An antibody Fv against a helix-turn-helix protein from Alistipes

The target was a helix-turn-helix domain-containing protein from Alistipes, possibly one domain of a longer chain. Its site comprised two short loops and their flanking helices. Nothing was measured: all structures and effects on binding were computed predictions.

Target sequence: MKPRSPKRVNNSLTSAVAWKLKQLRVAKGFSQEYVKENTGVNIQRSESSTTTVSLITLDILCKFYGTSLKEFFNELDIE

Starting Fv: VH: EVQLVESGGGLVQPGGSLRLSCAASGFTFSRYIMNWVRQAPGKGLEWVANIVPRENNTYYVDSVRGRFTISRDNAKNSLYLQMNSLRAEDTAVYYCARFDFYTLFNPPNYFHYWGQGTLVTVSS VL: DIQMTQSPSTLSASVGDRVTITCRASQSIISNLAWYQQKPRKAPKLLIYKASSLQSGVPSRFSGSGSGTEFTLTISSLQPDDFATYYCQQYFAIPYTFGGGTKVEIK

Modelled complex:
């Protein structure tokens, strides 16, 4: 068995971010396709607990949802 | 120029049905969430329902859920509201409304564009 | 649901007066608040979005302020065209909800 290099993951952080993004989208009454069409972001990947979201992508989504990176992380339950 | 024109209002008895239409022009209809907002005579505004561009996601205020169906036909640039089991409290002017367009500084979810409204009266 | 409480429900004012209308949200909506003007038998007209951003074509005597749960619409010097009913609306979360309205009447 050849071990592969582990991916750079933090499942707790990734899950918390994905969950919060989904809650923001649902609260606005937006579909995933609506968000993708208006922002260019692949929201299915961003709401996946297995995908890391870039800071630029997160900033775009936060603004689209009427919030900010500051508010997003202030409300994020990690650690 | 964005234009929204409602039609299909009228007088109907309680328990009856009506279908409202909204004809849209001046924008790419298939890219926008569309909304119905109503106003009872002498009363305030109430959001009723919306539908995302690809009609698989619809949302309703609780008082109409199960009785009203919002739909759209993107080929005809048209929005619809099928209203069944109408009640006296559904009496209102019904507006078709659209959010503003997206920018980085202007998140869309407020109603910049409104139709003229169509009156629905539910009365014996 | 996020409840919007608007006050006062009516106010009487004269041309030239400074008018202030208040809107309170039952939970934080950050700055996801719009103000509308409505005249009899007409559709609402958007005045302000994002709590304080003035919509294009709206006179500068209109201003909005606030964030979180407390918001204010101010008309710095009331004009004859400003006698109307004003509504706030939160757009933070579905169902989108409006304040009960403030009717501004001539004194």
């Amino acid at each position: 068995m050849k071990p592969r290099s582990p991916k750079r993951v933090n499942n707790s952080l990734t899950s918390a971010v994905a969950w919060k993004l989904k809650q923001l989208r649902v609260a606005k009454g937006f579909s995933q396709e609506y968000v993708k069409e208006n922002t260019g972001v692949n929201i299915q990947r961003s709401e996946s607990s297995t995908t890391t979201v870039s800071l630029i992508t997160l900033d775009i989504l936060c603004k689209f949802y009427g919030t900010s990176l500051k508010e997003f992380f202030n409300e994020l339950d990690i650690e | 120029e964005v234009q929204l024109v409602e039609s299909g209002g009228g007088l109907v008895q309680p328990g009856g049905s009506l279908r409202l239409s909204c004809a849209a022009s001046g924008f790419t209809f298939s890219r926008y969430i569309m909304n119905w907002v109503r106003q009872a005579p002498g009363k305030g505004l109430e959001w009723v329902a919306n539908i995302v561009p690809r009609e698989n996601n619809t949302y309703y205020v609780d008082s109409v859920r199960g009785r009203f169906t919002i739909s759209r036909d993107n080929a005809k640039n048209s929005l619809y509201l099928q209203m069944n089991s109408l009640r006296a409290e559904d009496t209102a002017v019904y507006y078709c409304a659209r959010f503003d367009f997206y920018t980085l500084f202007n998140p869309p979810n407020y109603f910049h564009y409104w139709g003229q409204g169509t009156l629905v009266t539910v009365s014996s | 649901d996020i409840q919007m409480t608007q006050s006062p429900s009516t106010l009487s004012a004269s041309v030239g007066d400074r008018v202030t209308i208040t809107c309170r949200a039952s939970q934080s909506i950050i700055s996801n608040l719009a103000w509308y003007q409505q005249k009899p038998r007409k559709a609402p007209k958007l005045l302000i979005y994002k709590a304080s951003s003035l919509q294009s074509g709206v006179p500068s005597r209109f201003s909005g302020s606030g964030s979180g749960t407390e918001f204010t619409l101010t008309i710095s010097s009331l004009q004859p065209d400003d006698f109307a009913t004003y509504y706030c609306q939160q757009y933070f979360a579905i169902p989108y909800t409006f304040g009960g309205g403030t009717k501004v009447e001539i004194k």

Antibody residues are marked HC (heavy chain) or LC (light chain) and numbered sequentially along each chain; unmarked residues belong to the target. The first loop, G29 to S31, lay between helices bearing A27 and K28 on one side and E33 and Y34 on the other. The second, G66 and T67, followed the helix bearing F64. Initially the HC covered the first loop, Y34 and F64, while the LC hydrogen-bonded to A27, K28 and G66.

Design 1. With HC P53D + LC N32Y, predicted affinity went sharply down. HC P53 had rested against Y34, and LC N32 had hydrogen-bonded to K28 and the G66 backbone. The variant could not be placed reliably on the target. Either a charge beside Y34 or a bulky ring replacing the small amide may have been responsible.

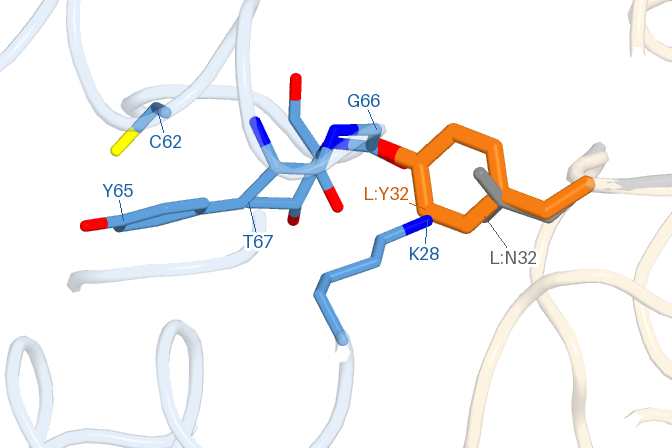
LC N32Y laid onto the earlier pose near K28, G66 and T67, with the old side chain gray, the new one orange and target residues blue. Dashes in these pictures mark polar contacts in a single prediction; only those that persist from model to model count as bonds in the text.

Design 2. LC N32D + LC Y96Q seemed, in the model, strongly unfavorable to binding. Both original residues had hydrogen-bonded to K28, LC Y96 through the target's backbone. No dependable binding geometry emerged. Aspartate might complement lysine, but it lacks asparagine's donor group, and glutamine may have lacked tyrosine's reach.

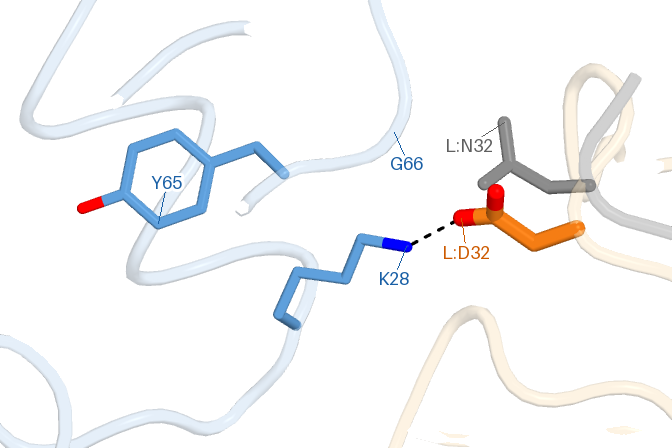
LC N32D beside K28, Y65 and G66.

Design 3. HC Y59D + HC Y102L meant, in short, worse predicted binding. HC Y59 had lain against G29, which the aspartate only grazed, whereas HC L102 kept the contacts with N38 and F64. Poorer coverage of G29 was a plausible cause, although the mutations were not separated.

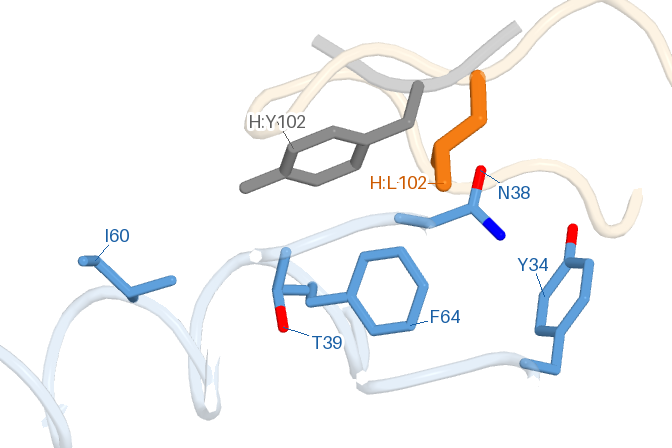
HC Y102L among Y34, N38 and F64.

Design 4. The HC R31Y + LC I94S variant fell far short of the current lead in predicted binding. HC R31 had only brushed Y34 and E37, while LC I94 had covered G29 and shared a backbone hydrogen bond with A27. The new complex was too uncertain to interpret, but the old contacts pointed toward the lost isoleucine.

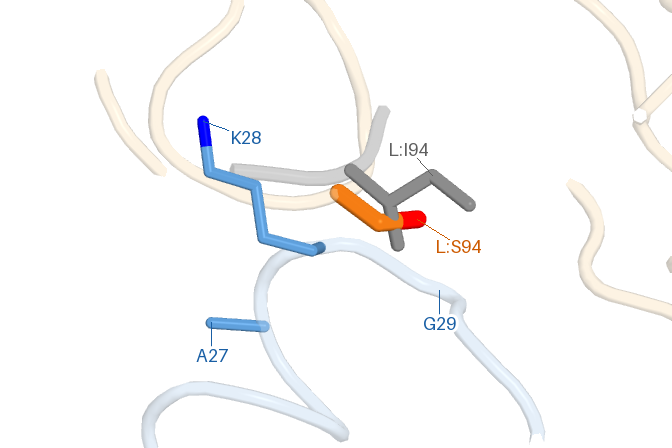
LC I94S beside A27, K28 and G29.

Design 5. The predicted effect of HC R54T + LC I94A was weaker binding. HC T54 still met E33, and LC A94 kept the A27 backbone bond but no longer reached G29. HC Y59 also left G29, HC N57 replaced HC V52 against S31, and K28 exchanged its bond to LC N32 for one to the LC F92 backbone. Uncovering G29 may have been the main cost.

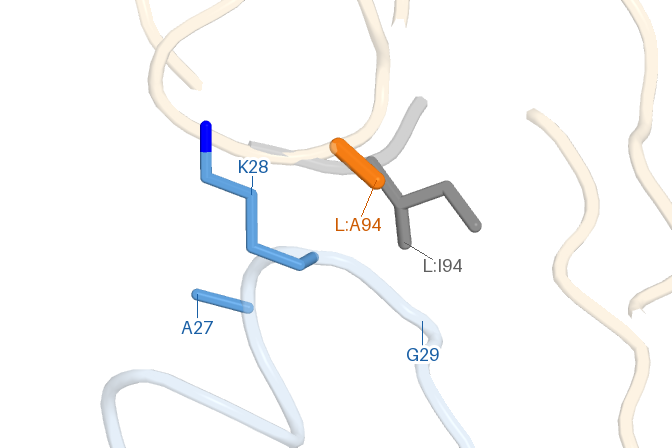
LC I94A beside A27, K28 and G29.

Design 6. LC I94F rendered the antibody a far less potent binder in the prediction. No reliable complex remained in which to trace the former A27 and G29 contacts. This single mutation suggested that hydrophobicity was insufficient here and that isoleucine's shape mattered.

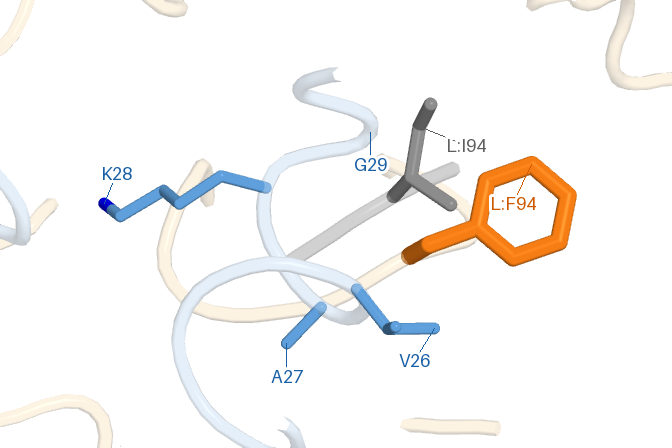
LC I94F near V26, A27, K28 and G29.

Design 7. With HC E55D + LC Y96W, predicted affinity went up, and this design replaced the start as the current lead. HC E55 had lacked a steady contact, but the shorter aspartate hydrogen-bonded to S31. LC W96 lay against K28 instead of bonding to its backbone. Contacts of HC V52 with S31 and LC A93 with A27 lapsed. Carboxylates suit serine hydroxyls and indoles suit lysine's long chain, so either mutation could have helped.

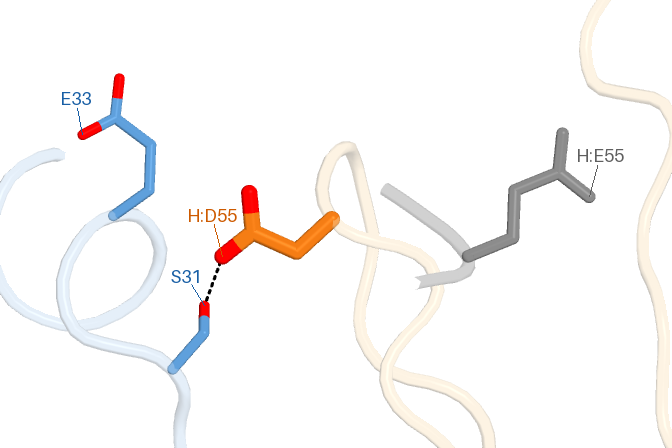
HC E55D near S31 and E33, with the old binder laid onto the new pose.

Design 8. Placed in the current lead, HC D55G appeared highly unfavorable to modelled binding. The S31 hydrogen bond vanished, as did a salt bridge from HC R54 to E37, though LC A93 regained A27. The aspartate probably anchored its loop to the target.

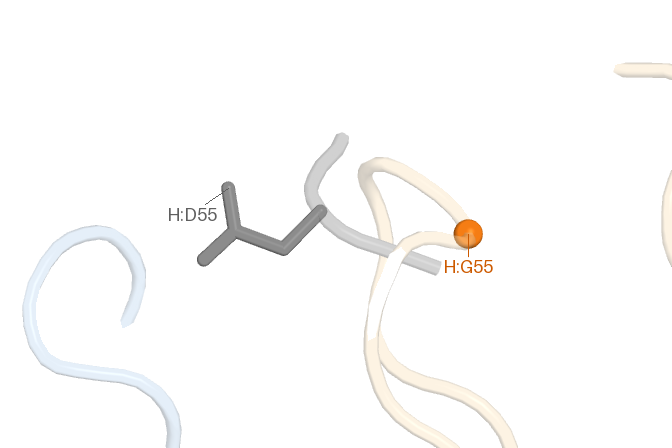
HC D55G, with the old binder laid onto the new pose and no target residue near enough to draw.

Design 9. HC V52D, in brief, was predicted to change little. Valine had contacted Y34, whereas aspartate merely skimmed S31, suggesting that this particular Y34 contact contributed little. The mutation was not retained.

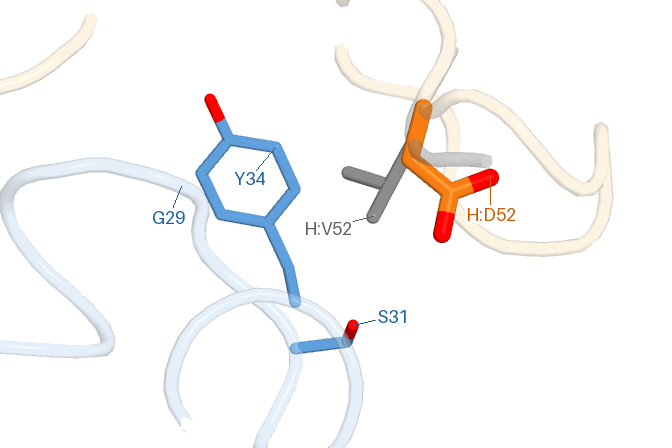
HC V52D near G29, S31 and Y34.

Design 10. The HC N57K + HC Y102F variant paralleled the current lead in predicted binding and was set aside. HC N57 had grazed S31, and lysine found no steady partner. HC F102 kept F64 and added K63, consistent with the ring mattering more than its hydroxyl.

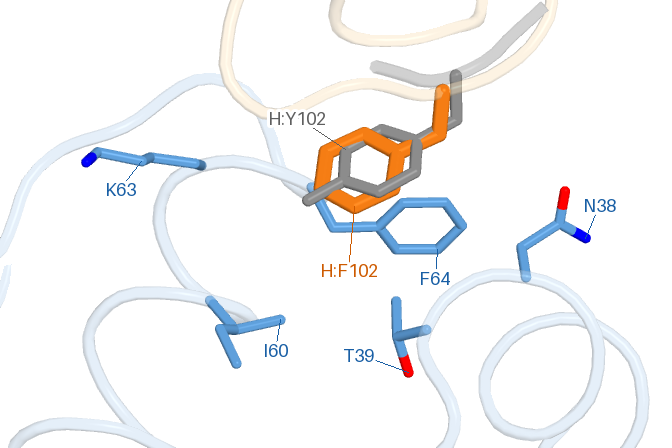
HC Y102F among N38, K63 and F64.

Design 11. The expected effect of HC Y59N was stronger binding, and it joined the current lead. Where tyrosine had leaned on G29, asparagine hydrogen-bonded to its backbone. HC N57 gained S31 and LC A93 gained A27, while HC P107 left G66 and HC N109 left F30. Glycine leaves its backbone accessible, which probably suited an amide. The aspartate of design 3 could not have donated such a bond.

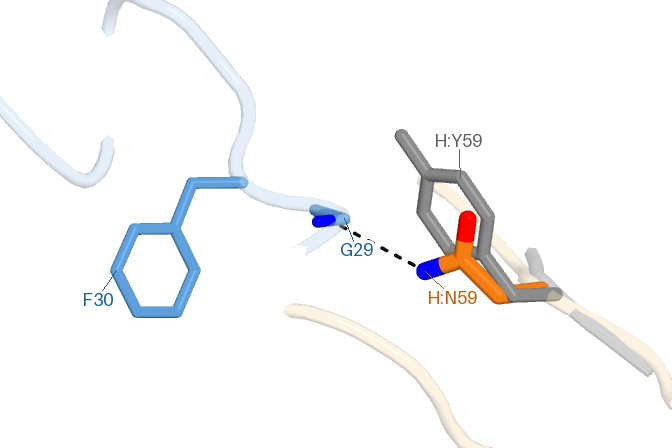
HC Y59N beside G29 and F30.

Design 12. HC R54V + LC I94R made the antibody a weaker predicted binder. HC V54 touched E33 and E37 but could not keep the E37 salt bridge. LC R94 retained the A27 bond and added one to the V26 backbone, yet gave up G29. HC N57 lost S31, and LC N32 lost its K28 bond. The added hydrogen bond apparently did not repay these losses.

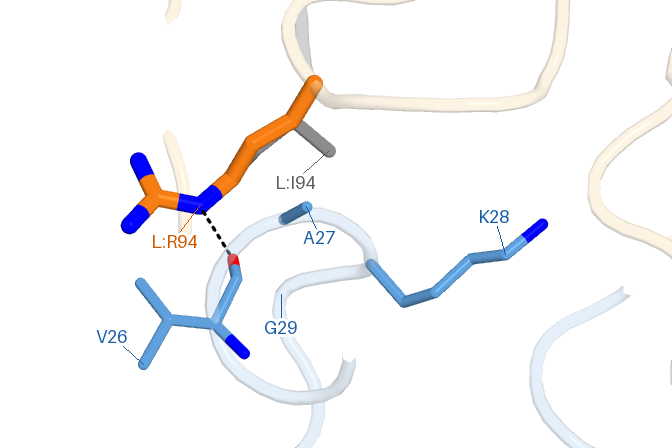
LC I94R near V26, A27, K28 and G29.

Design 13. With HC R54G + HC N57K, computed affinity rose, and both entered the current lead. HC G54 surrendered the E37 salt bridge and scarcely reached E33. HC K57, replacing a contact with S31 alone, stretched along G29, F30 and S31 and hydrogen-bonded to the G29 backbone. The HC D55 backbone also gained a bond to E33. Since the same lysine had been idle in design 10, the flexible glycine or the smaller HC N59 may have let it settle.

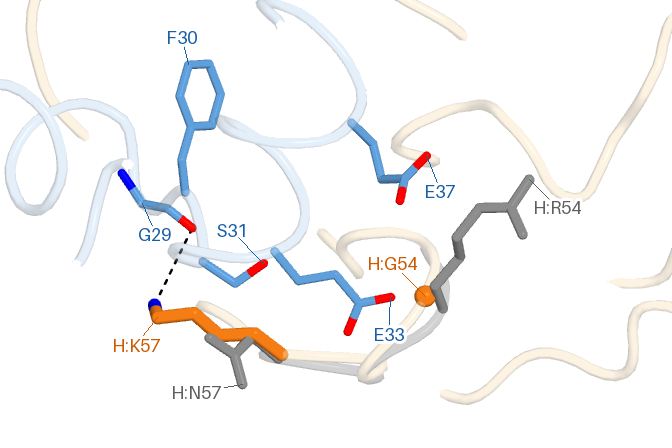
HC R54G + HC N57K with G29, F30, S31, E33 and E37.

Design 14. HC I33T + HC D55G seemed very unfavorable to predicted binding. HC I33 had contacted F30 and Y34, but threonine only brushed Y34. HC G55 lost the bonds to S31 and E33. HC V52 left Y34 and HC K57 left F30, although HC Y102 gained N38. Design 8 suggested that the glycine could explain much of this, leaving threonine's share uncertain.

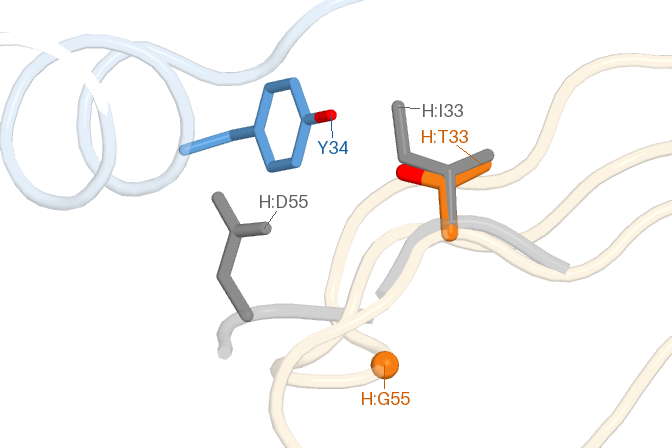
HC I33T + HC D55G with Y34, the old binder laid onto the new pose.

Design 15. HC L104M + LC F92Y amounted to almost no predicted change, and neither was kept. Methionine traded leucine's contact with T39 for one with F64. LC F92 had lightly touched L24, A27 and K28, while LC Y92 bonded to K28 through its own backbone, an interaction that needs no tyrosine hydroxyl.

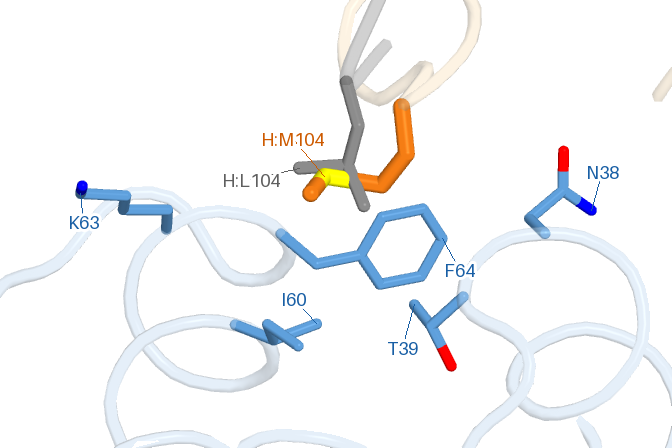
HC L104M among T39, I60 and F64.

Design 16. The LC I30Y + LC N32R variant greatly underperformed the current lead in modelled binding. LC Y30 met E75 in place of T67 and E71. LC R32 gained a T67 hydrogen bond and an E71 salt bridge, but lost the bonds to K28 and G66 and brought its positive charge near K28. Repulsion and lost contacts plausibly outweighed the gains.

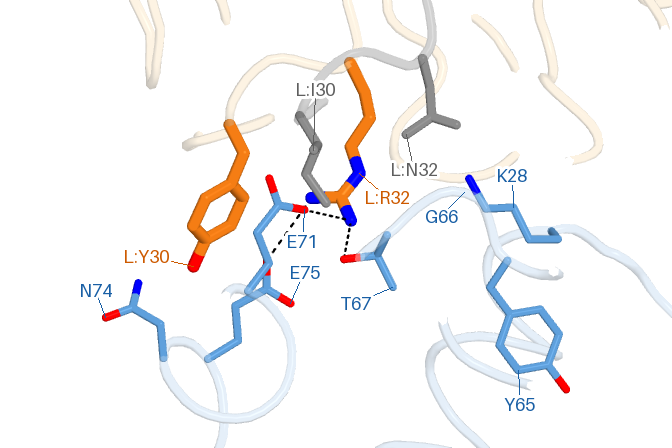
LC I30Y + LC N32R with K28, G66, T67, E71 and E75.

Design 17. HC Y102F alone left predicted binding neither stronger nor weaker, and the current lead stood. Both rings contacted K28, F30 and F64, so the hydroxyl appeared dispensable.

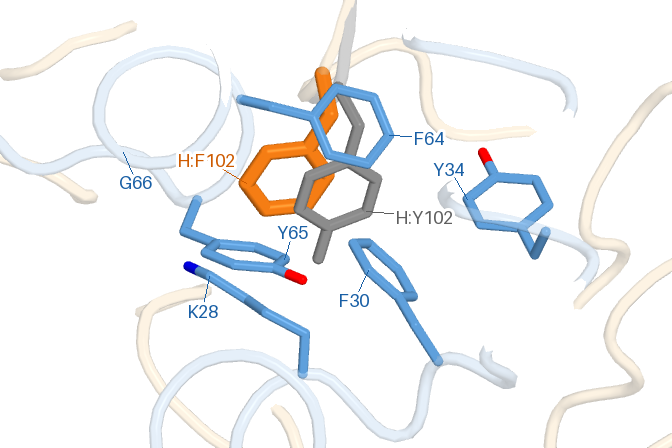
HC Y102F among K28, F30 and F64.

The best overall was design 13, carrying HC R54G + HC E55D + HC N57K + HC Y59N + LC Y96W. It was predicted to bind far better than the start, with a confidently modelled interface.

Final Fv: VH: EVQLVESGGGLVQPGGSLRLSCAASGFTFSRYIMNWVRQAPGKGLEWVANIVPGDNKTNYVDSVRGRFTISRDNAKNSLYLQMNSLRAEDTAVYYCARFDFYTLFNPPNYFHYWGQGTLVTVSS VL: DIQMTQSPSTLSASVGDRVTITCRASQSIISNLAWYQQKPRKAPKLLIYKASSLQSGVPSRFSGSGSGTEFTLTISSLQPDDFATYYCQQYFAIPWTFGGGTKVEIK

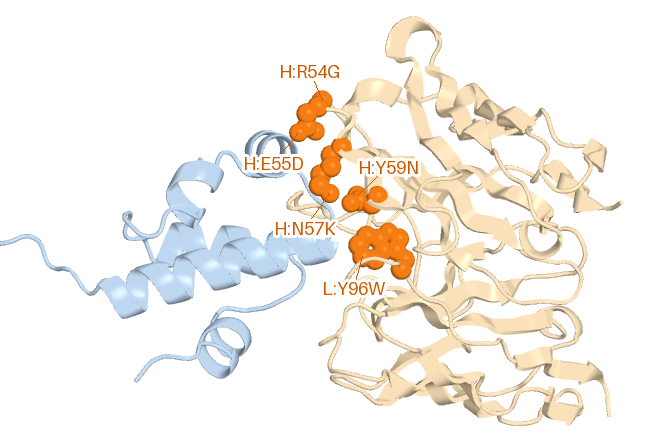
The final complex, with the target pale blue, the binder pale orange and side chains that differ from the start as orange spheres.

The predictions favored a binder that followed the target closely from A27 to Y34. On the HC, this meant a short carboxylate, HC D55, for S31 and a small amide, HC N59, for the G29 backbone, with HC K57 lying along the loop when accompanied by HC G54. Nonpolar HC I33 covered F30 and Y34, and either tyrosine or phenylalanine at HC 102 served against F64. On the LC, the preferred arrangement had LC W96 against K28, the neutral amide of LC N32 bridging K28 and G66, and branched LC I94 over G29.

The clearest things to avoid were glycine at HC 55 and phenylalanine at LC 94, each damaging alone in the model. Every other replacement tried for LC I94 or LC N32 also lowered predicted binding, though always alongside a second mutation. Salt bridges to the surrounding glutamates appeared to matter less than a close fit around K28, G29 and S31.